# Mutational analysis of a minibinder against a Streptomyces integron gene cassette protein

The target was an integron gene cassette protein from Streptomyces, or possibly one domain of it. Its binding site lay across a set of β-strands and the adjoining loops.

Target sequence: MATYLALFDDSSTPCRIEPSALTPVLQDIWADTVIDPTIRSEARGFTWSFQTSCGSAETYLHTDGTCLYIDAALTDAAQIACIFRDCVPGSIEVIFCDQGYNFDLVITPDTTPAELIGKADALP

Starting minibinder, 82 residues: SKEYIKLVKKLMKVHNGDEKPIQKVLDEIRDYVNENVDSLSDEDKKEFIQMLKDVLKVMDPKKYPQNRIMIGALIPHIYLAL

Predicted complex (target, then binder):
């Protein structure tokens, strides 16, 4: 199980993602999504947990609303990152990276989870 | 040792200069985080984060956007260890 990040820089265009933008999309895909709205840390400002075909997944939103942390297999993390991208205005660049920052990839509004997985797997 | 202080001060010195020196220091900071962040106290992690945020406050947002994004990503990487 690895940690991935989906994030954007809000310095040029102010933007903050609220948990309400993500919750219904996640629940539509993973009906048994468990919500923890408690601020557990700055990184864990709001947490969703659910089961996928790849196993357990957990994702949590930074309190400033600009970074989604994703504890999941790459397949699920790519899907969750694309969901996050869809909540962010198209004019704002969203980046997908792994813990350790061994890679980063731009997620465009047209990027599919399969394309993101393919690009992440192709990197050294 | 608080080697992250030395690294972030180095970044502060080069942040508005040429891209390659900035990238080199950022790679050093990334390697430091990957190797050491779990051994830092919570107080030191918070200081490290604030020092990186201070760089972002003075960094030209139009110059080398990828370097700015990397700093912005390293901060969450430290928060993960809190």
């Amino acid at each position: 199980m690895a940690t991935y990040l989906a994030l954007f820089d809000d310095s040029s265009t102010p933007c903050r993602i609220e948990p309400s933008a993500l919750t219904p999309v996640l629940q539509d895909i993973w009906a048994d999504t468990v919500i923890d709205p408690t601020i557990r840390s700055e990184a864990r400002g709001f947490t969703w947990s659910f089961q996928t075909s790849c196993g357990s997944a957990e994702t949590y939103l930074h309190t400033d609303g600009t970074c989604l942390y994703i504890d999941a297999a790459l397949t699920d993390a790519a899907q969750i990152a694309c969901i996050f991208r869809d909540c962010v205005p198209g004019s704002i660049e969203v980046i997908f990276c792994d813990q350790g920052y061994n890679f980063d990839l731009v997620i465009t509004p047209d990027t599919t989870p399969a394309e993101l997985i393919g690009k992440a797997d192709a990197l050294p | 040792s608080k080697e992250y202080i030395k690294l972030v001060k180095k970044l502060m010195k080069v942040h508005n200069g040429d891209e390659k020196p900035i990238q080199k220091v950022l790679d050093e900071i990334r390697d430091y985080v990957n190797e050491n962040v779990d051994s830092l106290s919570d107080e030191d992690k918070k200081e490290f984060i604030q020092m990186l945020k201070d760089v972002l406050k003075v960094m030209d947002p139009k110059k080398y956007p990828q370097n700015r994004i990397m700093i912005g990503a390293l901060i969450p990487h430290i928060y993960l260890a809190l």

The target's strands presented nonpolar and aromatic side chains, including Leu7, Tyr60, Tyr69 and Ile95. The site also contained the Gln99–Gly100–Tyr101 loop and the acidic residues Asp9, Glu42, Asp64 and Asp104. The starting binder laid helix 4 across this surface, while its helix 2 met the target's Gly100 and Tyr101.

All structures and binding outcomes described here came from computation, and none was measured. Each mutant was made from, and compared with, the best design so far, called the reference.

1. Q66R, G72I and L80N, all in helix 4, together greatly improved predicted binding. Binder Gln66 had hydrogen-bonded to target Tyr101 and Asp104, whereas arginine formed a salt bridge with Asp104 and lay against Ile95. Binder Gly72 had only grazed target Leu7, but isoleucine supplied a side chain that rested on Leu7 and Asp9. Asparagine at position 80 kept leucine's contacts with target Tyr60 and Tyr69 and gave up Thr3 and Gln99. Elsewhere, binder Lys53 gained a salt bridge to target Glu42. Charge pairing and added nonpolar contact probably helped, although this mutant could not separate their contributions. It became the reference.

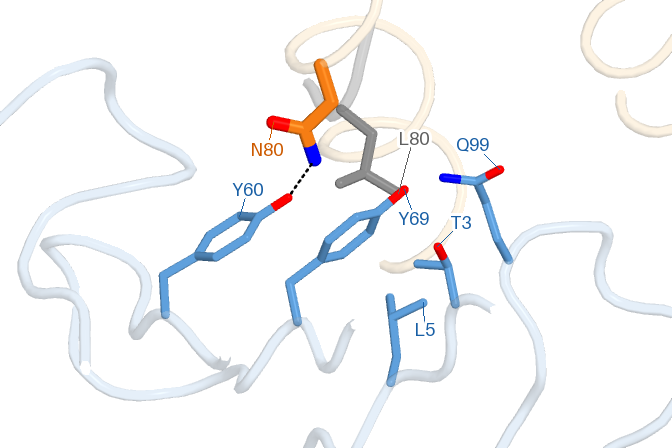
L80N beside target Thr3, Tyr60, Tyr69 and Gln99, with the old side chain in gray, the new one in orange and target residues in blue. In every panel, a dashed line is a polar contact in that particular model; a bond that most other predictions lack is treated as absent in the text.

2. Y79E, in helix 4, left predicted binding essentially unchanged. The tyrosine had hydrogen-bonded to target Glu42 and leaned on Glu42 and Ala43. Glutamate hydrogen-bonded to the backbone of both but brought its negative charge close to that of Glu42, so gain and penalty may have cancelled. The mutation was not kept.

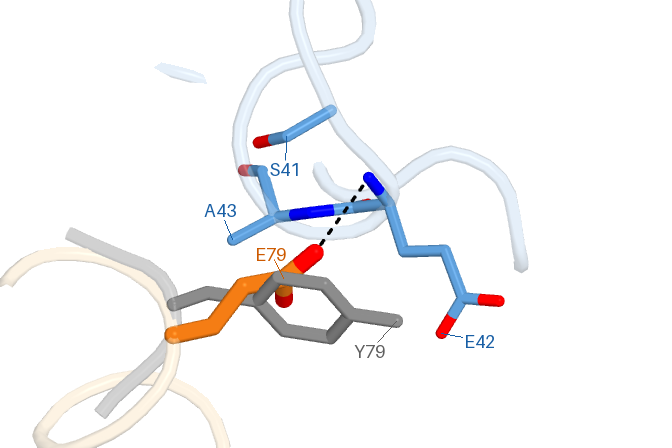
Y79E beside target Ser41, Glu42 and Ala43.

3. With N16D, in helix 1, the predicted effect was neutral. Neither asparagine nor aspartate made a lasting contact with the target, which probably explains why the added charge mattered so little. The reference stood.

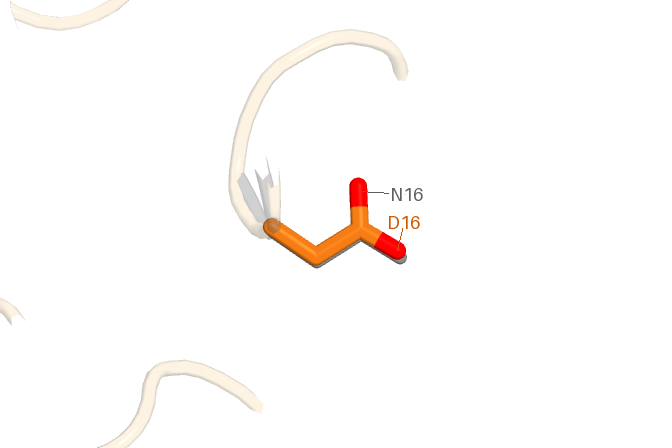
N16D, with no target residue near enough to be drawn.

4. The mutant carrying I69W, A73S and Y79F was much less likely to bind, by the model, and could not be placed reliably on the target. In the reference, binder Ile69 sat among target Leu7, Phe8, Asp9 and Ile95, and binder Ala73 lay against target Tyr101. Tryptophan may have been too bulky and serine too polar for these settings, while phenylalanine lacked the hydroxyl for bonding to target Glu42.

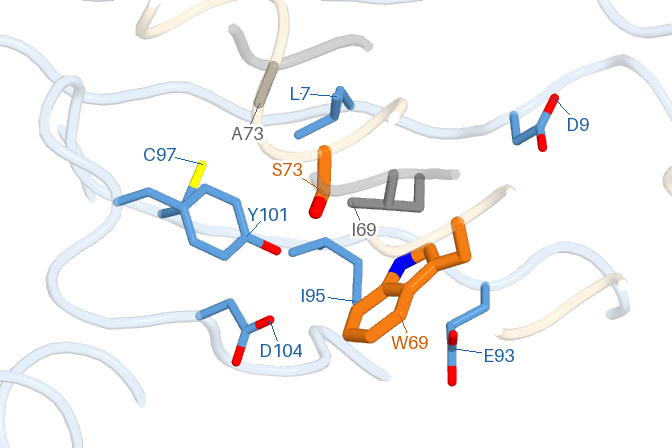
I69W and A73S superimposed on the reference pose, near target Leu7, Asp9, Ile95 and Tyr101.

5. M70W, in helix 4, sharply reduced predicted binding. Methionine had rested against target Tyr101, and tryptophan kept that contact and even added a hydrogen bond to it. The contacts therefore did not explain the loss, though a large, rigid ring may fit less well here than a flexible chain.

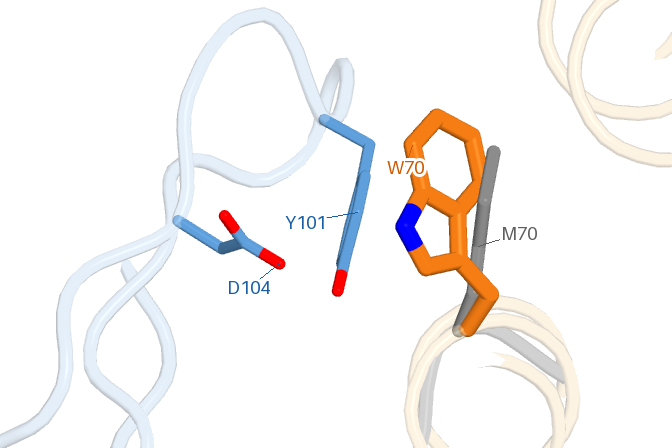
M70W beside target Tyr101 and Asp104.

6. K62D, in a binder loop, made no appreciable difference to predicted binding. Lysine had only brushed target Ser12, and aspartate formed a hydrogen bond with it. Such a bond at the edge of an interface competes with water and may be worth little. The reference kept its lysine.

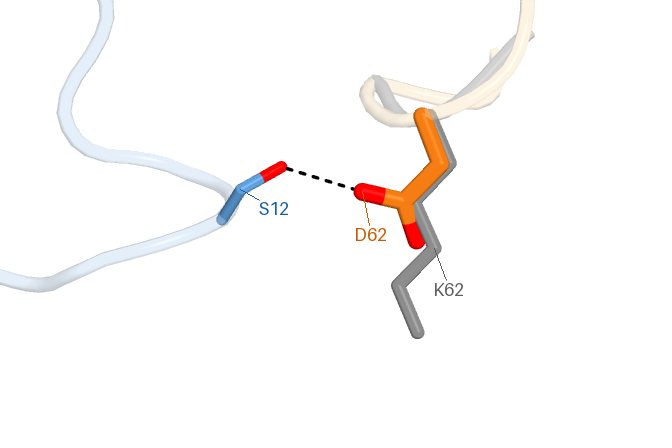
K62D beside target Ser12.

7. The modelled interaction got weaker with M70F. Phenylalanine, like methionine, lay against target Tyr101, so no lost contact accounted for the result. The penalty was smaller than with tryptophan, consistent with a position that becomes less accommodating as the ring grows.

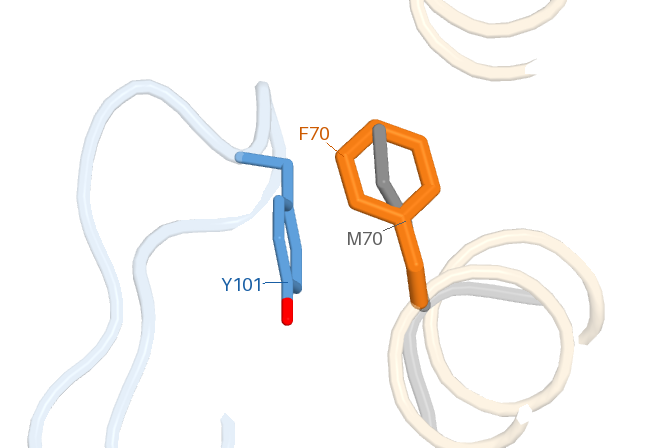
M70F beside target Tyr101.

8. Together, R30E, I72V and H77Y had a strongly negative predicted effect, and the binding mode became uncertain. Binder Arg30, in helix 2, had hydrogen-bonded to the backbone of target Tyr101, and binder His77, in helix 4, to that of target Gln99. Charge reversal at the former and a larger ring at the latter could have disrupted these bonds, while valine offered less surface than isoleucine to target Leu7 and Asp9.

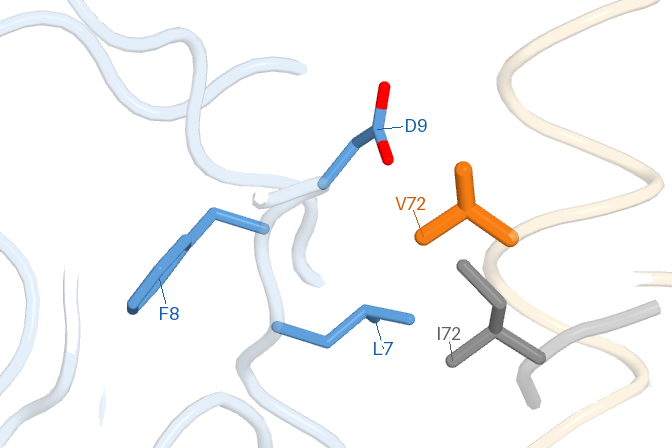
I72V beside target Leu7, Phe8 and Asp9.

9. N34T, R66Q and M70T were expected to reduce affinity severely, and the model found no dependable arrangement for the complex. Binder Asn34, in helix 2, had hydrogen-bonded to the backbone of target Gly100. Glutamine could not reproduce arginine's salt bridge to target Asp104, and threonine had less reach than methionine toward target Tyr101. Any of these changes might have contributed.

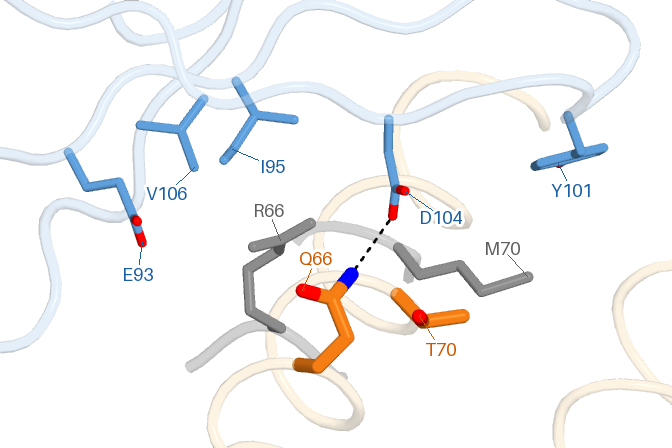
R66Q and M70T near target Ile95, Tyr101 and Asp104.

10. Combining R68P, I69R and Y79F greatly reduced predicted binding and left the binder's position unresolved. Binder Arg68 had formed a salt bridge with target Asp9 and a hydrogen bond with target Ser11. Proline could supply neither and may also have distorted helix 4. Arginine at position 69 introduced a charge where isoleucine had met a largely nonpolar patch, and position 79 again lost its hydroxyl.

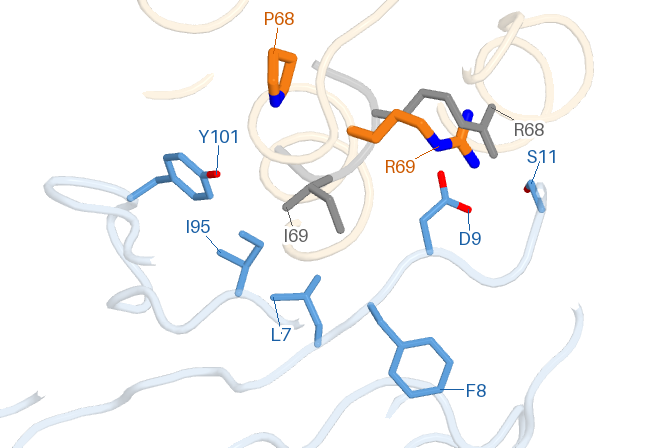
I69R and R68P superimposed on the reference pose, near target Leu7, Asp9, Ser11 and Ile95.

11. With N34M, P61N and K62L, the modelled interaction became much weaker. Methionine touched target Gln99 and Gly100 but lacked asparagine's hydrogen bond to the Gly100 backbone. In the binder loop, position 61 exchanged its contact with target Ser11 for a glancing one with Ser12, and Leu62 had no persistent partner. The missing hydrogen bond and a loop loosened by the loss of proline were both plausible causes.

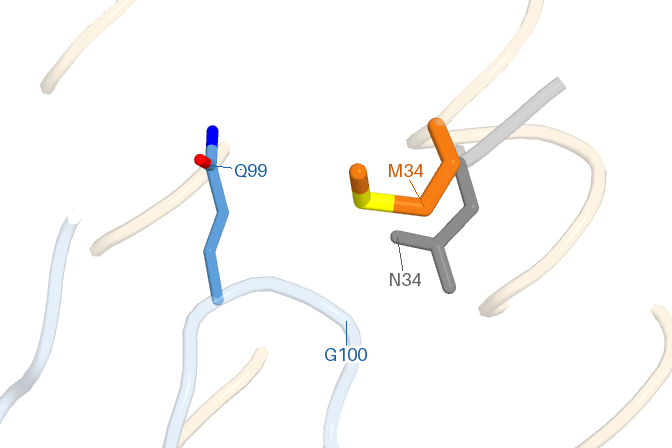
N34M beside target Gln99 and Gly100.

12. A73F, in helix 4, made the design far less likely to bind, by the model. Alanine had touched target Tyr101, and phenylalanine also reached Leu5, Cys97 and Gln99. However, binder His77 lost its hydrogen bond to the backbone of target Gln99. The ring probably disturbed the seating of the helix, illustrating that wider contact need not mean a better fit.

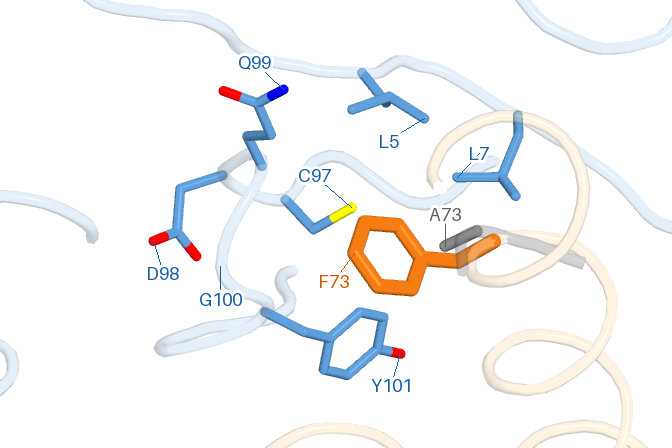
A73F among target Leu5, Cys97, Gln99 and Tyr101.

13. The predicted effect of R66S was strongly negative. Serine lost both the salt bridge to target Asp104 and the contact with target Ile95, and it only skimmed target Tyr101. Arginine pairs a positive tip with a long hydrocarbon stem, which appeared to suit a surface where an acid lies near a nonpolar residue.

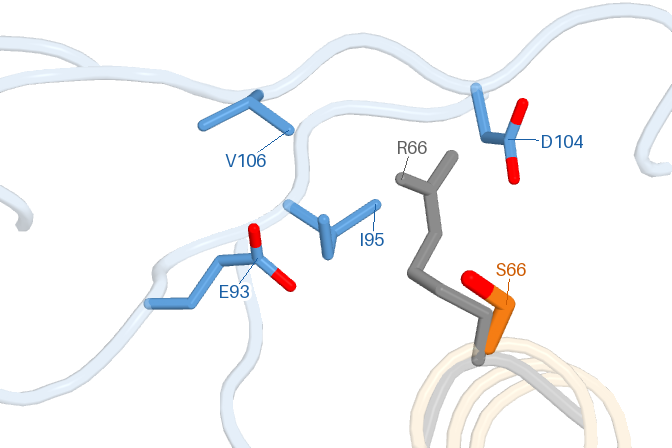
R66S near target Glu93, Ile95, Asp104 and Val106.

14. N34D, I72Y and Y79I were expected to reduce affinity greatly, and no trustworthy bound structure emerged. Unlike asparagine, aspartate could not donate a side-chain hydrogen bond to the backbone of target Gly100. Tyrosine may have crowded the space beside target Leu7 and Asp9, and isoleucine at position 79 had no polar group for target Glu42. The individual effects remained unknown.

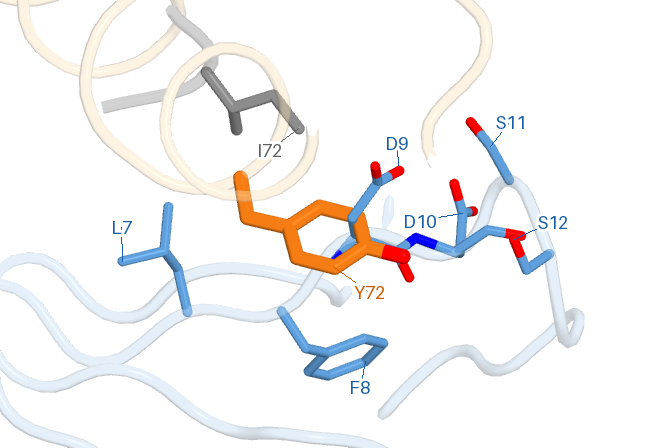
I72Y superimposed on the reference pose, near target Leu7, Phe8, Asp9 and Ser11.

15. For R30L, I69M and Y79F, predicted binding was much reduced. Leucine still met target Tyr101 but lost arginine's hydrogen bond to its backbone, and binder positions 30 and 34 no longer nestled against target Gly100. Methionine kept the same partners as isoleucine, while phenylalanine stayed beside target Glu42 and Ala43 without a hydrogen bond. A looser hold on the target's Gly100–Tyr101 loop was one possible explanation.

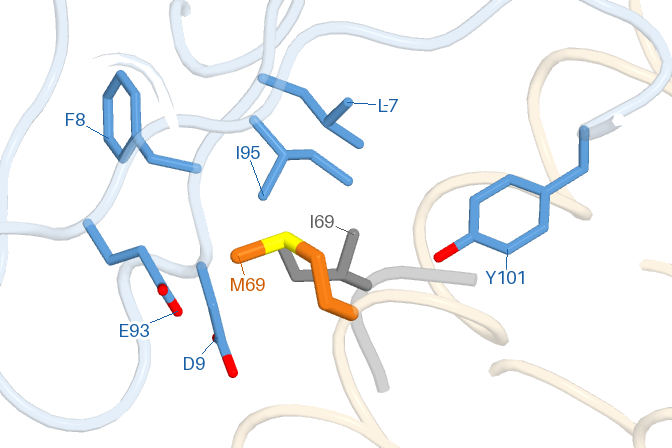
I69M among target Leu7, Phe8, Asp9 and Ile95.

16. R66Q alone, a return to the starting residue, made the modelled interaction far weaker. In place of the salt bridge to target Asp104 and the firm contact with Ile95, glutamine made only fleeting approaches to target Glu93, Ile95, Tyr101 and Asp104. Since even a fairly long neutral side chain fell short, the charge probably mattered. The reversion also suggested that Q66R had contributed substantially to the first mutant's gain.

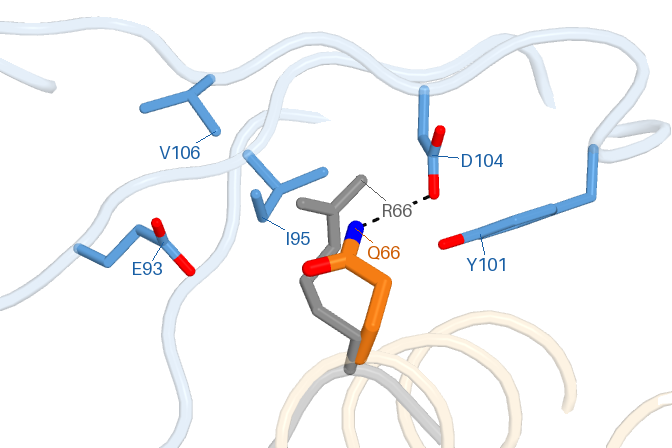
R66Q near target Glu93, Ile95, Tyr101 and Asp104.

17. K53I, R66P and M70L gave a mutant much less likely to bind, by the model, with no well-defined position on the target. The mutations removed the charges by which binder Lys53, in helix 3, and Arg66 had paired with target Glu42 and Asp104, respectively. They also set a branched side chain where methionine had met target Tyr101. Judging from the single mutants, the loss of binder Arg66 might have been enough.

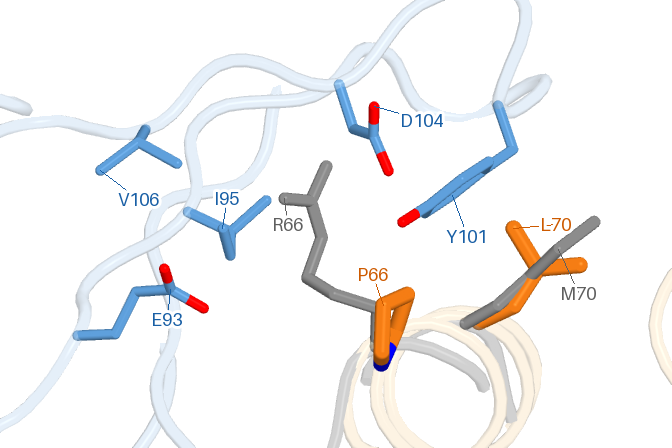
R66P and M70L superimposed on the reference pose, near target Ile95, Tyr101 and Asp104.

18. R30I, K53R and I69V had a large negative predicted effect. Arginine at position 53 preserved the salt bridge to target Glu42. Binder Ile30 still touched target Tyr101 but lost the backbone hydrogen bond and the contact with Gly100. The shorter Val69 retained target Leu7 and Ile95 but no longer reached Phe8 or Asp9. Losses at either position could have been responsible.

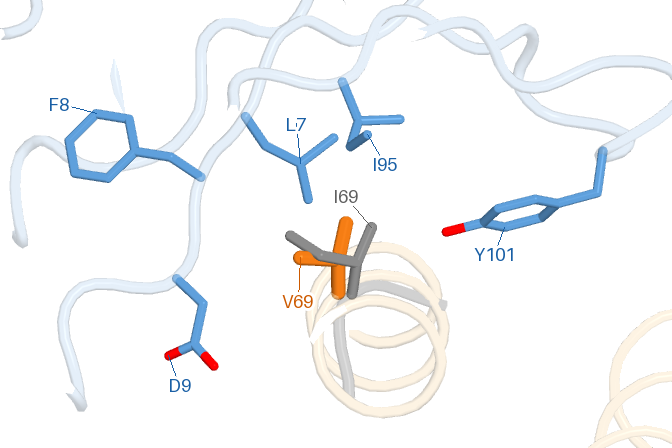
I69V near target Leu7, Phe8, Asp9 and Ile95.

19. P76K, in helix 4, improved predicted binding. Proline had touched only target Tyr69. Lysine extended along target His62, Cys67 and Tyr69, formed a salt bridge with Asp64, and hydrogen-bonded through its backbone to Tyr69. Nearby, binder Tyr79 gained contact with target His62, and binder Asn80 gained a hydrogen bond to target Gln99. These additions apparently outweighed the contacts lost by binder Lys53, Pro61 and Ile69 with target Glu42, Ser11 and Leu7, respectively. Removing a proline from the helix may also have helped. This mutant became the reference.

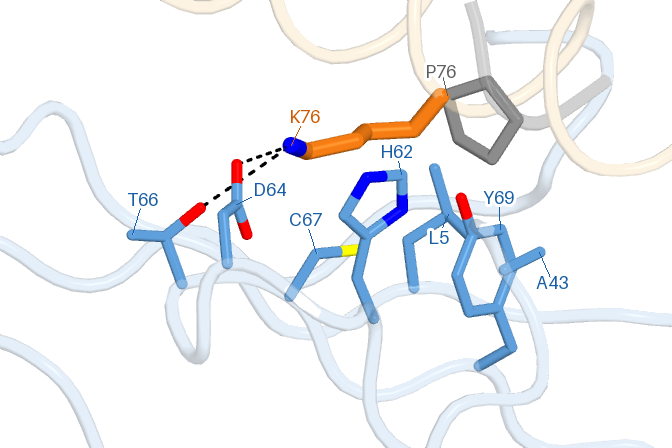
P76K among target His62, Asp64, Cys67 and Tyr69.

The best design overall carried Q66R, G72I, P76K and L80N. Its predicted binding was greatly improved over that of the starting design, and its interface was modelled with confidence.

Final sequence: SKEYIKLVKKLMKVHNGDEKPIQKVLDEIRDYVNENVDSLSDEDKKEFIQMLKDVLKVMDPKKYPRNRIMIIALIKHIYNAL

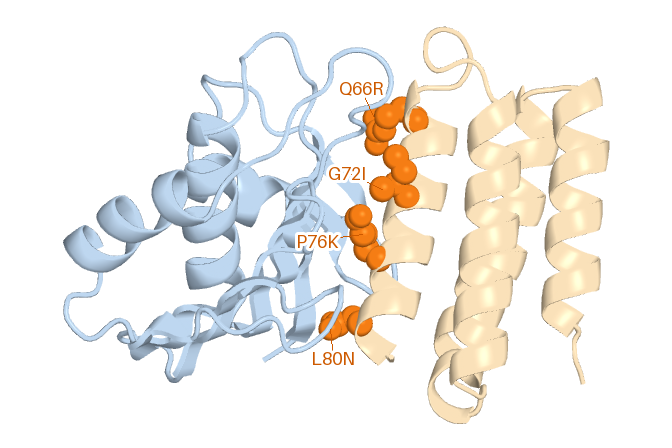
The whole final complex, with the target in pale blue, the binder in pale orange and the side chains that differ from the start as orange spheres.

Taken together, the predictions favored a binder whose helix 4 carried the interface and offered positive side chains to the target's aspartates: Arg66 to Asp104, Arg68 to Asp9 and Lys76 to Asp64. Single mutants supported the choices at positions 66 and 76, whereas the case for Arg68 rested mainly on its contacts. Among these charges, the favored helix had nonpolar residues of modest size, with Ile69 and Ile72 covering the target's Leu7–Asp9 stretch and Ile95, and a flexible Met70 and small Ala73 against target Tyr101.

The favored design also held the target's Gln99–Tyr101 backbone through hydrogen bonds from binder Arg30, Asn34 and His77, while binder Asn80 bonded to target Tyr60 and Gln99, although these positions were only mutated in combination. Acidic replacements at binder positions 16, 62 and 79 were tolerated without benefit. The predictions argued against aromatic rings at positions 70 and 73 and against neutral replacements for Arg66, and, less certainly, against changing Ile69 or giving up the hydrogen bonds to the target loop's backbone.